Client: My target is a plasmid stabilization protein from Bdellovibrionales: MALYEIEEADQFLKDVEEAAVWILITNLEQSESLANKKVNDLKTDLDSLRERLRSYPESGEAGEVPGLRRFPIYEGRYSAKWIVIHSARLVTLVALSDSKYPRQLRQFHIDDDE

My starting nanobody is: EVQLVESGGGTVQPGGSLRLSCEVSGTYFIDYGKGWDRQAPGKQRELVATIRFFDRLDYADSVKGRFAISRDKDKNTVYLEMNNLKPEDTAVYYCDVSYVSRRRLRRGRSWGQGTQVTVSS

Predicted starting complex, target first:
């Protein structure tokens, strides 16, 4: 099975930082140890997703728009979203949406030339 | 709350090397982004290099391949190895830290006082 390369769009990187900061803020009052552990859980889930997508780029569910794939991570709090460009053997992670506030999806554009 | 101590600046000839250090200390915060900005006379401050969440490294295009950012978690110190220095690298270099304040439960950002790097013949 040929491996796909993983690319991460700027918006995905911003979404990950926002999620990690939110996780820190919401858990620091209880303890720094808990906050760090919760951030590491996000990292672990993202790493596991990246490894799966290298082999199974079409896994997950259909997203909200044509061509978009999605998969819940972090116990369902976040939805990771990507597109697949088979001709380049490339997966582009495009968003990490908060399941409670999925506004970032409407800012996403899937380019048919890709 | 966050204290930054920069060191390692100086004057060097073109093609030379310098290593900047920034020790990050203080209480009631968790830093999640640390690195370096610079400002040359008459120019805007620009990002040089930073270590972000999950050890993602981010470099300005102008320094990619010549500069390397790293950290020592035990010393809470971030380093900038600057190689093949050019006159256009002349600037004040600022340690730049993004953090979450435990006391205020919100993000913050701090810069050090800066260290001068001068590249001249």
């Amino acid at each position: 099975m040929a491996l796909y390369e993983i690319e991460e769009a700027d918006q995905f990187l911003k979404d990950v930082e926002e999620a990690a900061v939110w996780i820190l803020i919401t858990n620091l009052e209880q303890s720094e140890s808990l906050a760090n552990k919760k951030v590491n859980d996000l990292k672990t889930d993202l790493d596991s997703l990246r490894e799966r997508l290298r082999s199974y780029p079409e896994s997950g569910e259909a997203g909200e728009v044509p061509g978009l794939r999605r998969f819940p991570i972090y116990e369902g709090r976040y939805s990771a979203k990507w597109i697949v460009i088979h001709s380049a053997r490339l997966v582009t992670l495009v968003a990490l949406s908060d399941s409670k506030y999925p506004r970032q999806l409407r800012q996403f554009h899937i380019d048919d030339d890709e | 709350e966050v204290q930054l101590v920069e060191s390692g600046g100086g004057t060097v000839q073109p093609g030379g090397s310098l290593r900047l250090s920034c020790e990050v200390s203080g209480t009631y915060f968790i830093d999640y982004g640390k690195g370096w900005d610079r400002q040359a006379p008459g120019k805007q401050r620009e990002l040089v290099a930073t270590i972000r969440f999950f050890d993602r490294l981010d470099y300005a295009d102008s320094v990619k391949g010549r500069f390397a950012i790293s950290r020592d978690k035990d010393k809470n110190t971030v380093y900038l190895e600057m190689n093949n220095l050019k006159p256009e690298d002349t600037a004040v270099y600022y340690c730049d830290v993004s953090y979450v304040s435990r006391r205020r439960l919100r993000r913050g950002r701090s810069w050090g006082q800066g260290t001068q790097v001068t590249v001249s013949s």

Where do they meet?

Consultant: Numbering each chain sequentially, the site is mainly helical. The target's Val21, Leu24, Ile25 and Leu28 form a hydrophobic strip, flanked by acidic Glu17, Glu18 and Glu32, with Val16, Ala20 and Val39 offering more nonpolar surface. All structures and outcomes here come from computation, not experiment.

Client: The binder's Tyr32 in CDR1 touches target Glu17 and Val21. In CDR2, Phe54 touches Val16, Val39 and Lys43, and Arg56 touches Leu13. What do p.Tyr32His, p.Phe54Asp and p.Arg56Trp do to binding?

Consultant: They strengthen predicted binding, making this the working design. The pose shifts: His32 adds target Leu24, Asp54 forms a salt bridge with Arg50, and Trp56 lies against Arg50 and the Ile6–Glu8 strand. The binder's Arg52 swaps Glu17 for Glu8. Charge pairing and a broad aromatic contact probably help, though no change is isolated.

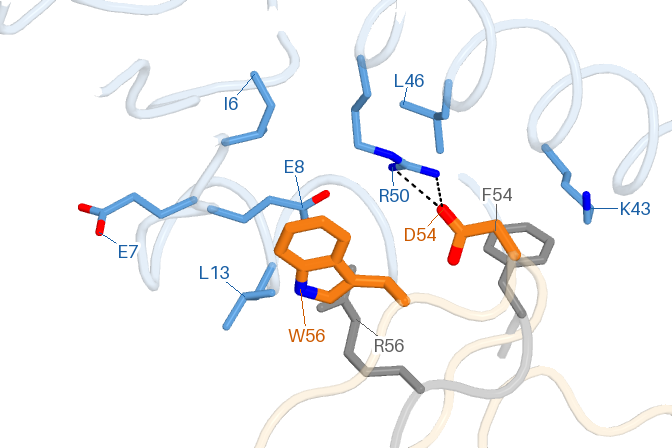
p.Phe54Asp and p.Arg56Trp near target Ile6, Glu8, Lys43 and Arg50, with old side chains gray, new ones orange and target residues blue. Dashes in these pictures mark polar contacts in a single prediction; the discussion ignores those that don't recur across predictions.

Client: In CDR3, Ser98 grazes target Glu17, Ser101 grazes Leu28, and Arg102 rests on Leu28. Tighter or looser after p.Ser98Arg, p.Ser101Asp and p.Arg102Ile?

Consultant: Much looser, by prediction, with no reliable pose. Trading a positive charge for a nearby negative one may suit this acidic surface poorly.

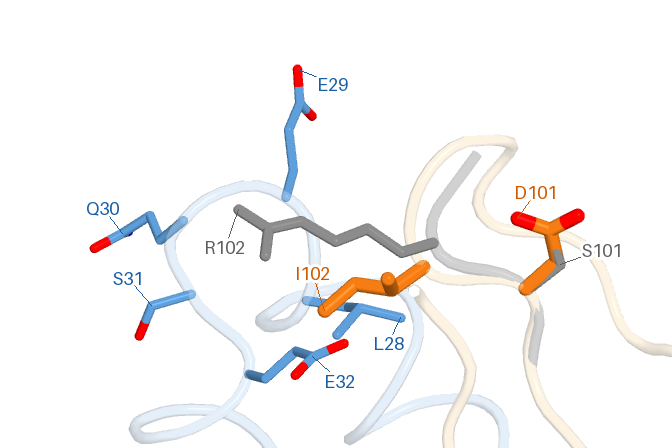
p.Arg102Ile and p.Ser101Asp overlaid on the earlier pose, near target Leu28, Glu29 and Glu32.

Client: Arg106 in CDR3 forms a salt bridge with target Asp113. How would you classify p.Arg106Lys combined with p.Ser98Arg and p.Arg102Ile?

Consultant: As strongly detrimental to predicted affinity, again without a dependable pose. Asp101 is absent, so suspicion moves to the two shared changes.

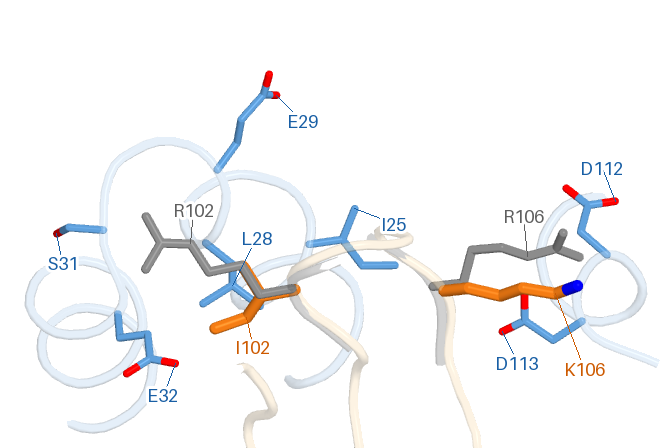
p.Arg102Ile and p.Arg106Lys overlaid on the earlier pose, near target Leu28 and Asp113.

Client: Tyr28 in CDR1 only brushes target Glu32. Would ordering p.Tyr28Gly with p.Ser98Arg and p.Arg106Lys give me a better binder?

Consultant: Yes, a better one is predicted, and it becomes the working design. Arg98 forms a salt bridge with target Glu17, plausibly the gain, since Gly28 stays marginal and Lys106 loses the Asp113 bridge. With Arg98 and Lys106 tolerated here, p.Arg102Ile looks the likely culprit earlier.

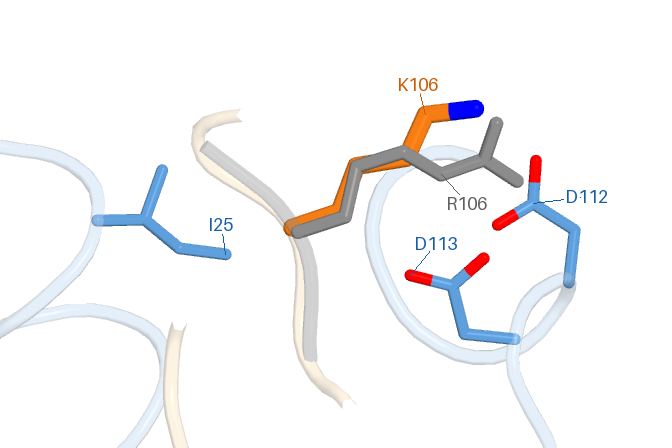
p.Arg106Lys beside target Ile25 and Asp113.

Client: Arg52 in CDR2 pairs with target Glu8 and touches Val16. In CDR3, Arg104 has no stable partner, while Leu105 contacts Leu28 and Glu29. Would p.Arg52Val, p.Arg104His and p.Leu105Asn count as affinity-maturing?

Consultant: No, they sharply erode predicted affinity. Val52 touches target Glu17, His104 stays unengaged, and Asn105 hydrogen-bonds to Ile25's backbone. That bond probably cannot repay the lost salt bridge and leucine packing.

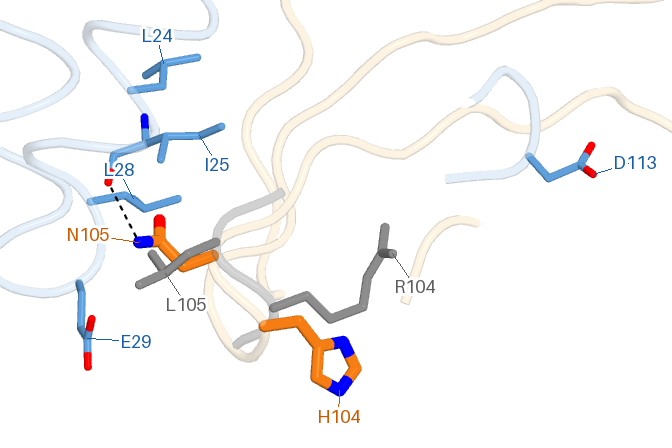
p.Leu105Asn and p.Arg104His near target Ile25, Leu28 and Glu29.

Client: Ile30 in CDR1 contacts target Leu24, Leu28, Glu32 and Asn36. Arg102 now hydrogen-bonds to Leu28's backbone, and CDR3's Arg107 pairs with Glu18 and touches Val21. Should I expect p.Ile30Val, p.Arg102Tyr and p.Arg107Lys to boost binding?

Consultant: No, expect a steep decline; no credible pose emerges. Valine offers less surface, tyrosine drops a charge and lysine has less reach, any of which could matter.

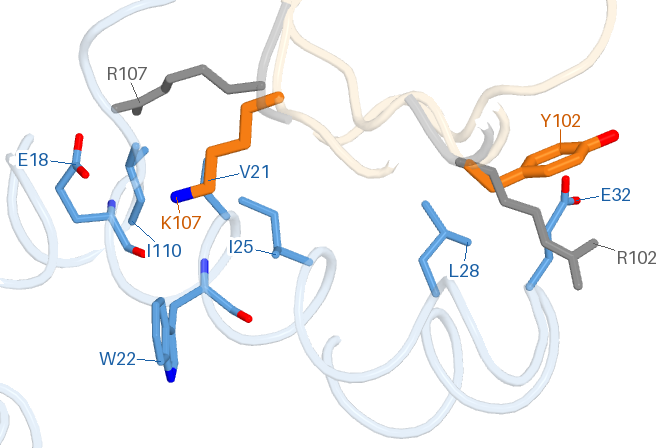
p.Arg107Lys and p.Arg102Tyr overlaid on the earlier pose, near target Glu18, Val21 and Leu28.

Client: Beside Arg52, Phe53 nestles among target Val16, Ala20, Val39, Leu42 and Lys43. CDR3's Val100 covers the hydrophobic strip. What do p.Arg52Phe, p.Phe53Val and p.Val100Met do?

Consultant: They greatly weaken predicted binding, leaving the pose uncertain. Valine probably underfills the phenylalanine's niche, while Phe52 cannot form a salt bridge and methionine may crowd the strip.

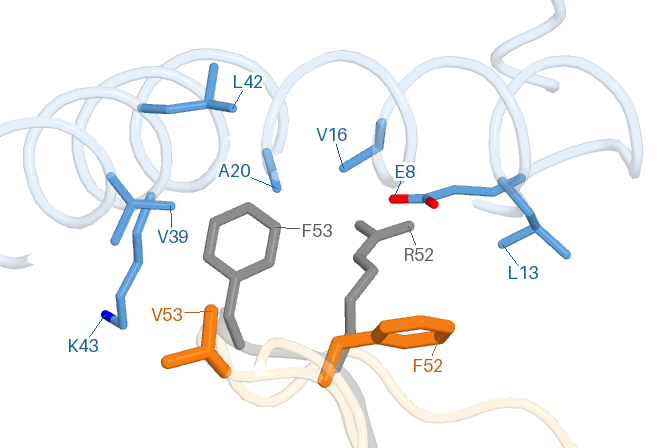
p.Phe53Val and p.Arg52Phe overlaid on the earlier pose, near target Glu8, Val16 and Val39.

Client: Gly28 skims target Glu32, Lys106 skims Ile25 and Asp113, and Val100 sits on the strip. Tighter or looser with p.Gly28Arg, p.Val100Arg and p.Lys106His?

Consultant: Far looser in the model, which finds no convincing pose. I suspect Arg100 most, since it puts a long, charged side chain on nonpolar surface.

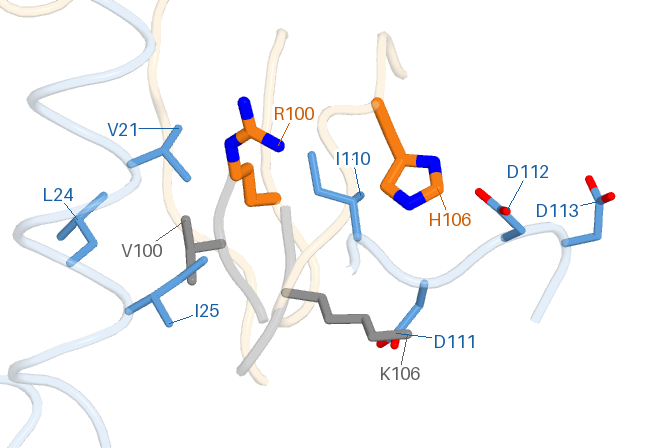
p.Val100Arg and p.Lys106His near target Val21, Leu24, Ile25 and Asp113.

Client: Ile30 and Phe53 hold their hydrophobic patches, and Trp56 covers the target's strand. How do p.Ile30Met, p.Phe53Tyr and p.Trp56His classify?

Consultant: As severely detrimental, by prediction, with no trustworthy pose. Though conservative-looking, they may reshape one contact, bury a hydroxyl in another and shrink the third.

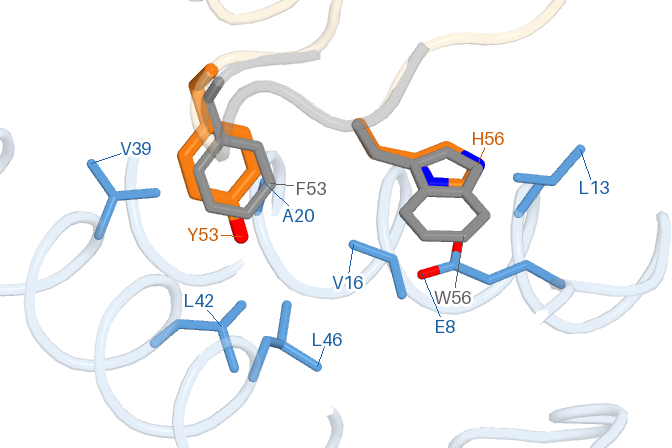
p.Phe53Tyr and p.Trp56His overlaid on the earlier pose, near target Glu8, Val16 and Val39.

Client: Asp55 in CDR2 grazes target Lys43, Arg52 holds Glu8, and Leu105 meets Leu28 and Glu29. Would ordering p.Arg52Lys, p.Asp55Glu and p.Leu105Ile get me a better binder?

Consultant: No, a much worse one is predicted. The pose moves, all three new residues make only glancing contact, and the binder's Ile30 loses target Leu24, Glu32 and Asn36. Preserving charge and hydrophobicity seems insufficient without the same shapes.

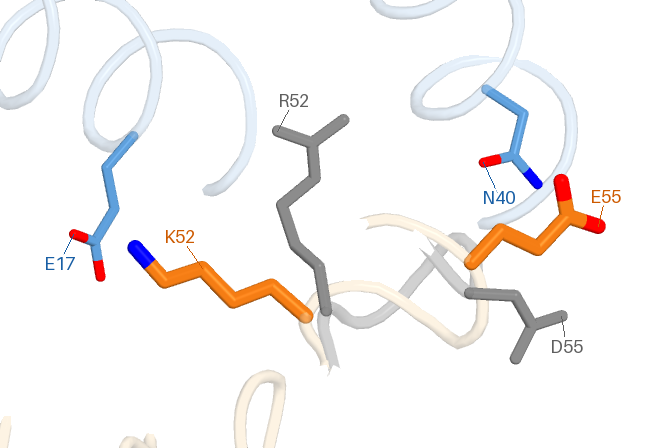
p.Arg52Lys and p.Asp55Glu near target Glu17 and Asn40, with the old binder overlaid on the new pose.

Client: Ile30 spans target Leu24 to Asn36, while Asp55 and Ser101 lightly touch Lys43 and Leu28, respectively. Are p.Ile30Leu, p.Asp55Ser and p.Ser101Val affinity-maturing?

Consultant: No, modelled affinity erodes badly, in a different pose. Leu30 keeps only target Leu28, Ser55 hydrogen-bonds to Asn40, and Val101 finds no lasting partner. Isoleucine's branching may matter to the fit.

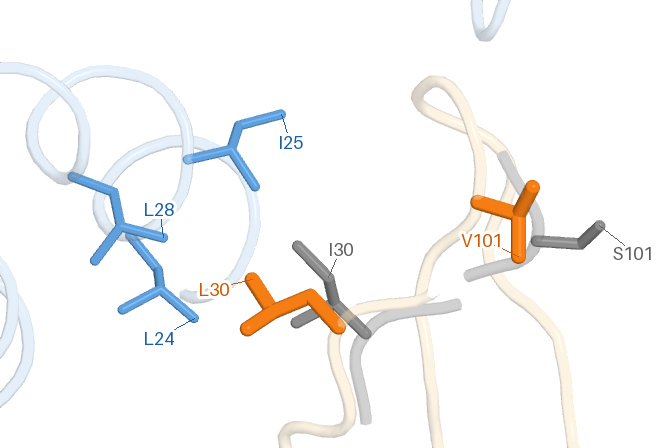
p.Ile30Leu and p.Ser101Val near target Leu24, Ile25 and Leu28, with the old binder overlaid on the new pose.

Client: Arg98 pairs with target Glu17, Val100 covers the strip, and Arg102 grips Leu28. Should I expect a boost from p.Arg98Ser, p.Val100Phe and p.Arg102Thr?

Consultant: No, expect a large drop and no well-defined pose. Two arginines leave an acidic face, and phenylalanine may be too bulky for valine's place.

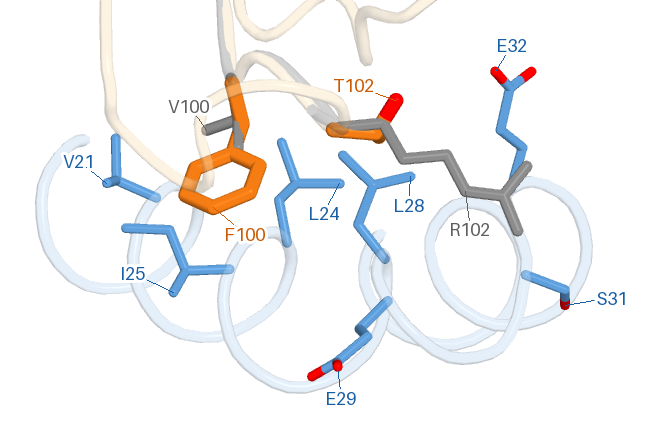
p.Val100Phe and p.Arg102Thr overlaid on the earlier pose, near target Val21, Leu24 and Leu28.

Client: Trp56 lies on the target's strand, Arg102 bonds to Leu28, and CDR3's Gly108 has no consistent contact. What do p.Trp56His, p.Arg102Ser and p.Gly108Tyr do?

Consultant: They weaken predicted binding substantially. His56 touches only target Leu13, Ser102 keeps Leu28 without the hydrogen bond, and Tyr108 engages nothing steadily. Those losses apparently outweigh a new salt bridge from binder Asp55 to target Lys43.

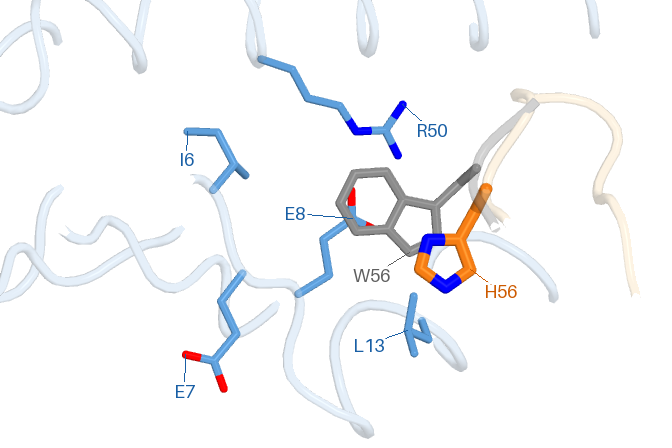
p.Trp56His near target Ile6, Glu8, Leu13 and Arg50.

Client: Asp55 brushes target Lys43, while Arg98 and Arg107 pair with Glu17 and Glu18. Tighter or looser after p.Asp55Glu, p.Arg98Phe and p.Arg107Glu?

Consultant: Much looser, as computed, with a shifted pose. Glu55 remains marginal, Phe98 loses steady contact, and Glu107 keeps only target Val21. Losing both salt bridges and placing an acid near acids probably explains it, even though binder Arg52 picks up Glu17.

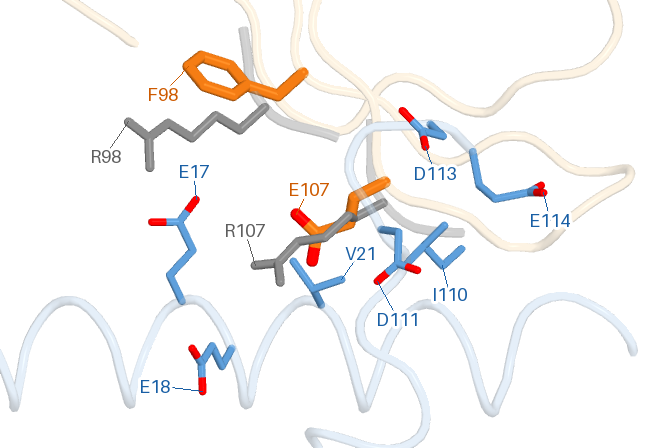
p.Arg107Glu and p.Arg98Phe near target Glu17, Glu18 and Val21.

Client: Arg52, Arg98 and Arg102 engage target Glu8, Glu17 and Leu28, respectively. How would you classify p.Arg52Tyr, p.Arg98Lys and p.Arg102Glu?

Consultant: As highly detrimental to predicted affinity, and the pose is unresolved. Removing one positive charge and reversing another probably hurts, so lysine at 98 cannot be judged separately.

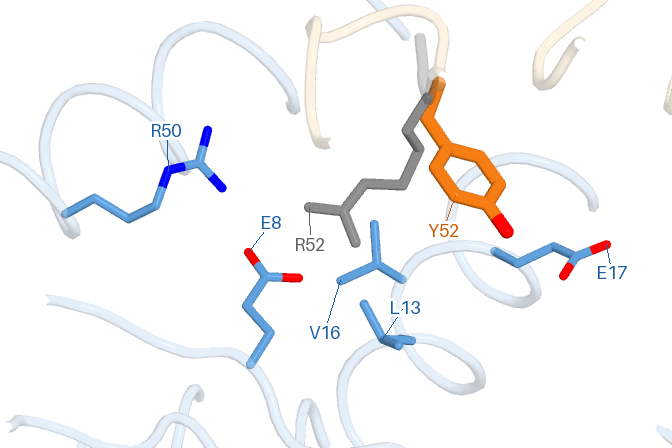
p.Arg52Tyr overlaid on the earlier pose, near target Glu8, Val16 and Arg50.

Client: Asp54 pairs with target Arg50 but sits near acidic Glu8 and Asp47. Trp56 covers the strand, and Lys106 skims Ile25 and Asp113. Would ordering p.Asp54Phe, p.Trp56Arg and p.Lys106Gly give me a better binder?

Consultant: No, a worse one is predicted, though the drop is more moderate. The pose shifts, Phe54 and Arg56 resume their starting contacts, and Gly106 hardly engages. Losing the strand and the Arg50 salt bridge is the likely cost, suggesting Asp54 and Trp56 contribute as a pair.

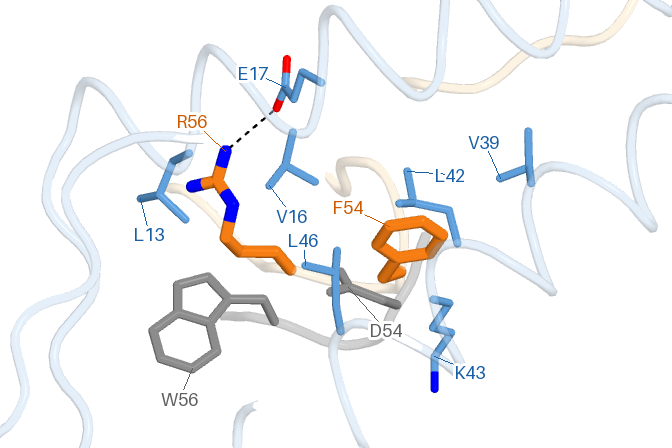
p.Asp54Phe and p.Trp56Arg near target Leu13, Val16, Val39 and Lys43.

Client: Which design comes out best?

Consultant: The working design, carrying p.Tyr28Gly, p.Tyr32His, p.Phe54Asp, p.Arg56Trp, p.Ser98Arg and p.Arg106Lys. It has a confidently modelled interface and is predicted to bind far better than the start.

Its sequence is: EVQLVESGGGTVQPGGSLRLSCEVSGTGFIDHGKGWDRQAPGKQRELVATIRFDDWLDYADSVKGRFAISRDKDKNTVYLEMNNLKPEDTAVYYCDVRYVSRRRLKRGRSWGQGTQVTVSS

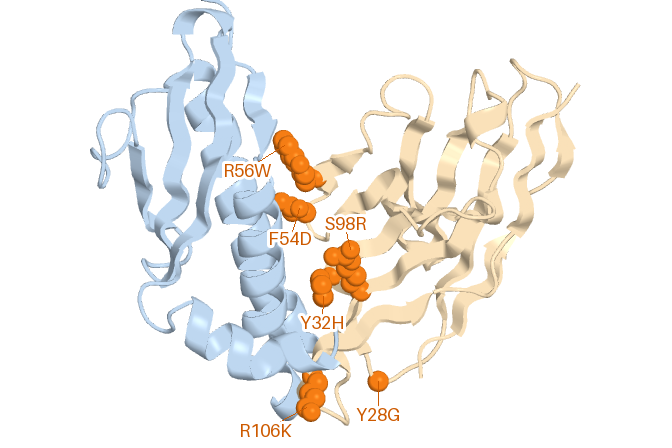
The final complex, with target pale blue, binder pale orange and side chains differing from the start as orange spheres.

Client: So what does this target want?

Consultant: The predictions favor closely fitted hydrophobic residues bordered by arginines, although grouped changes make each preference an inference. The binder's Ile30, Val100 and Leu105 cover the target's strip, helped by His32, while Phe53 fills the niche around Val16 and Val39. Trp56 supplies a broad ring for the strand, and Asp54 an acid for target Arg50. Binder arginines at 52, 98 and 107 meet target Glu8, Glu17 and Glu18, and Arg102 bonds to Leu28's backbone.

They disfavor bulk or charge at binder position 100, acids at 102 or 107, smaller side chains at 53 or 56, and replacing those four arginines. Even near matches, such as leucine for Ile30 or lysine for Arg52, appear only in designs with much weaker predicted binding.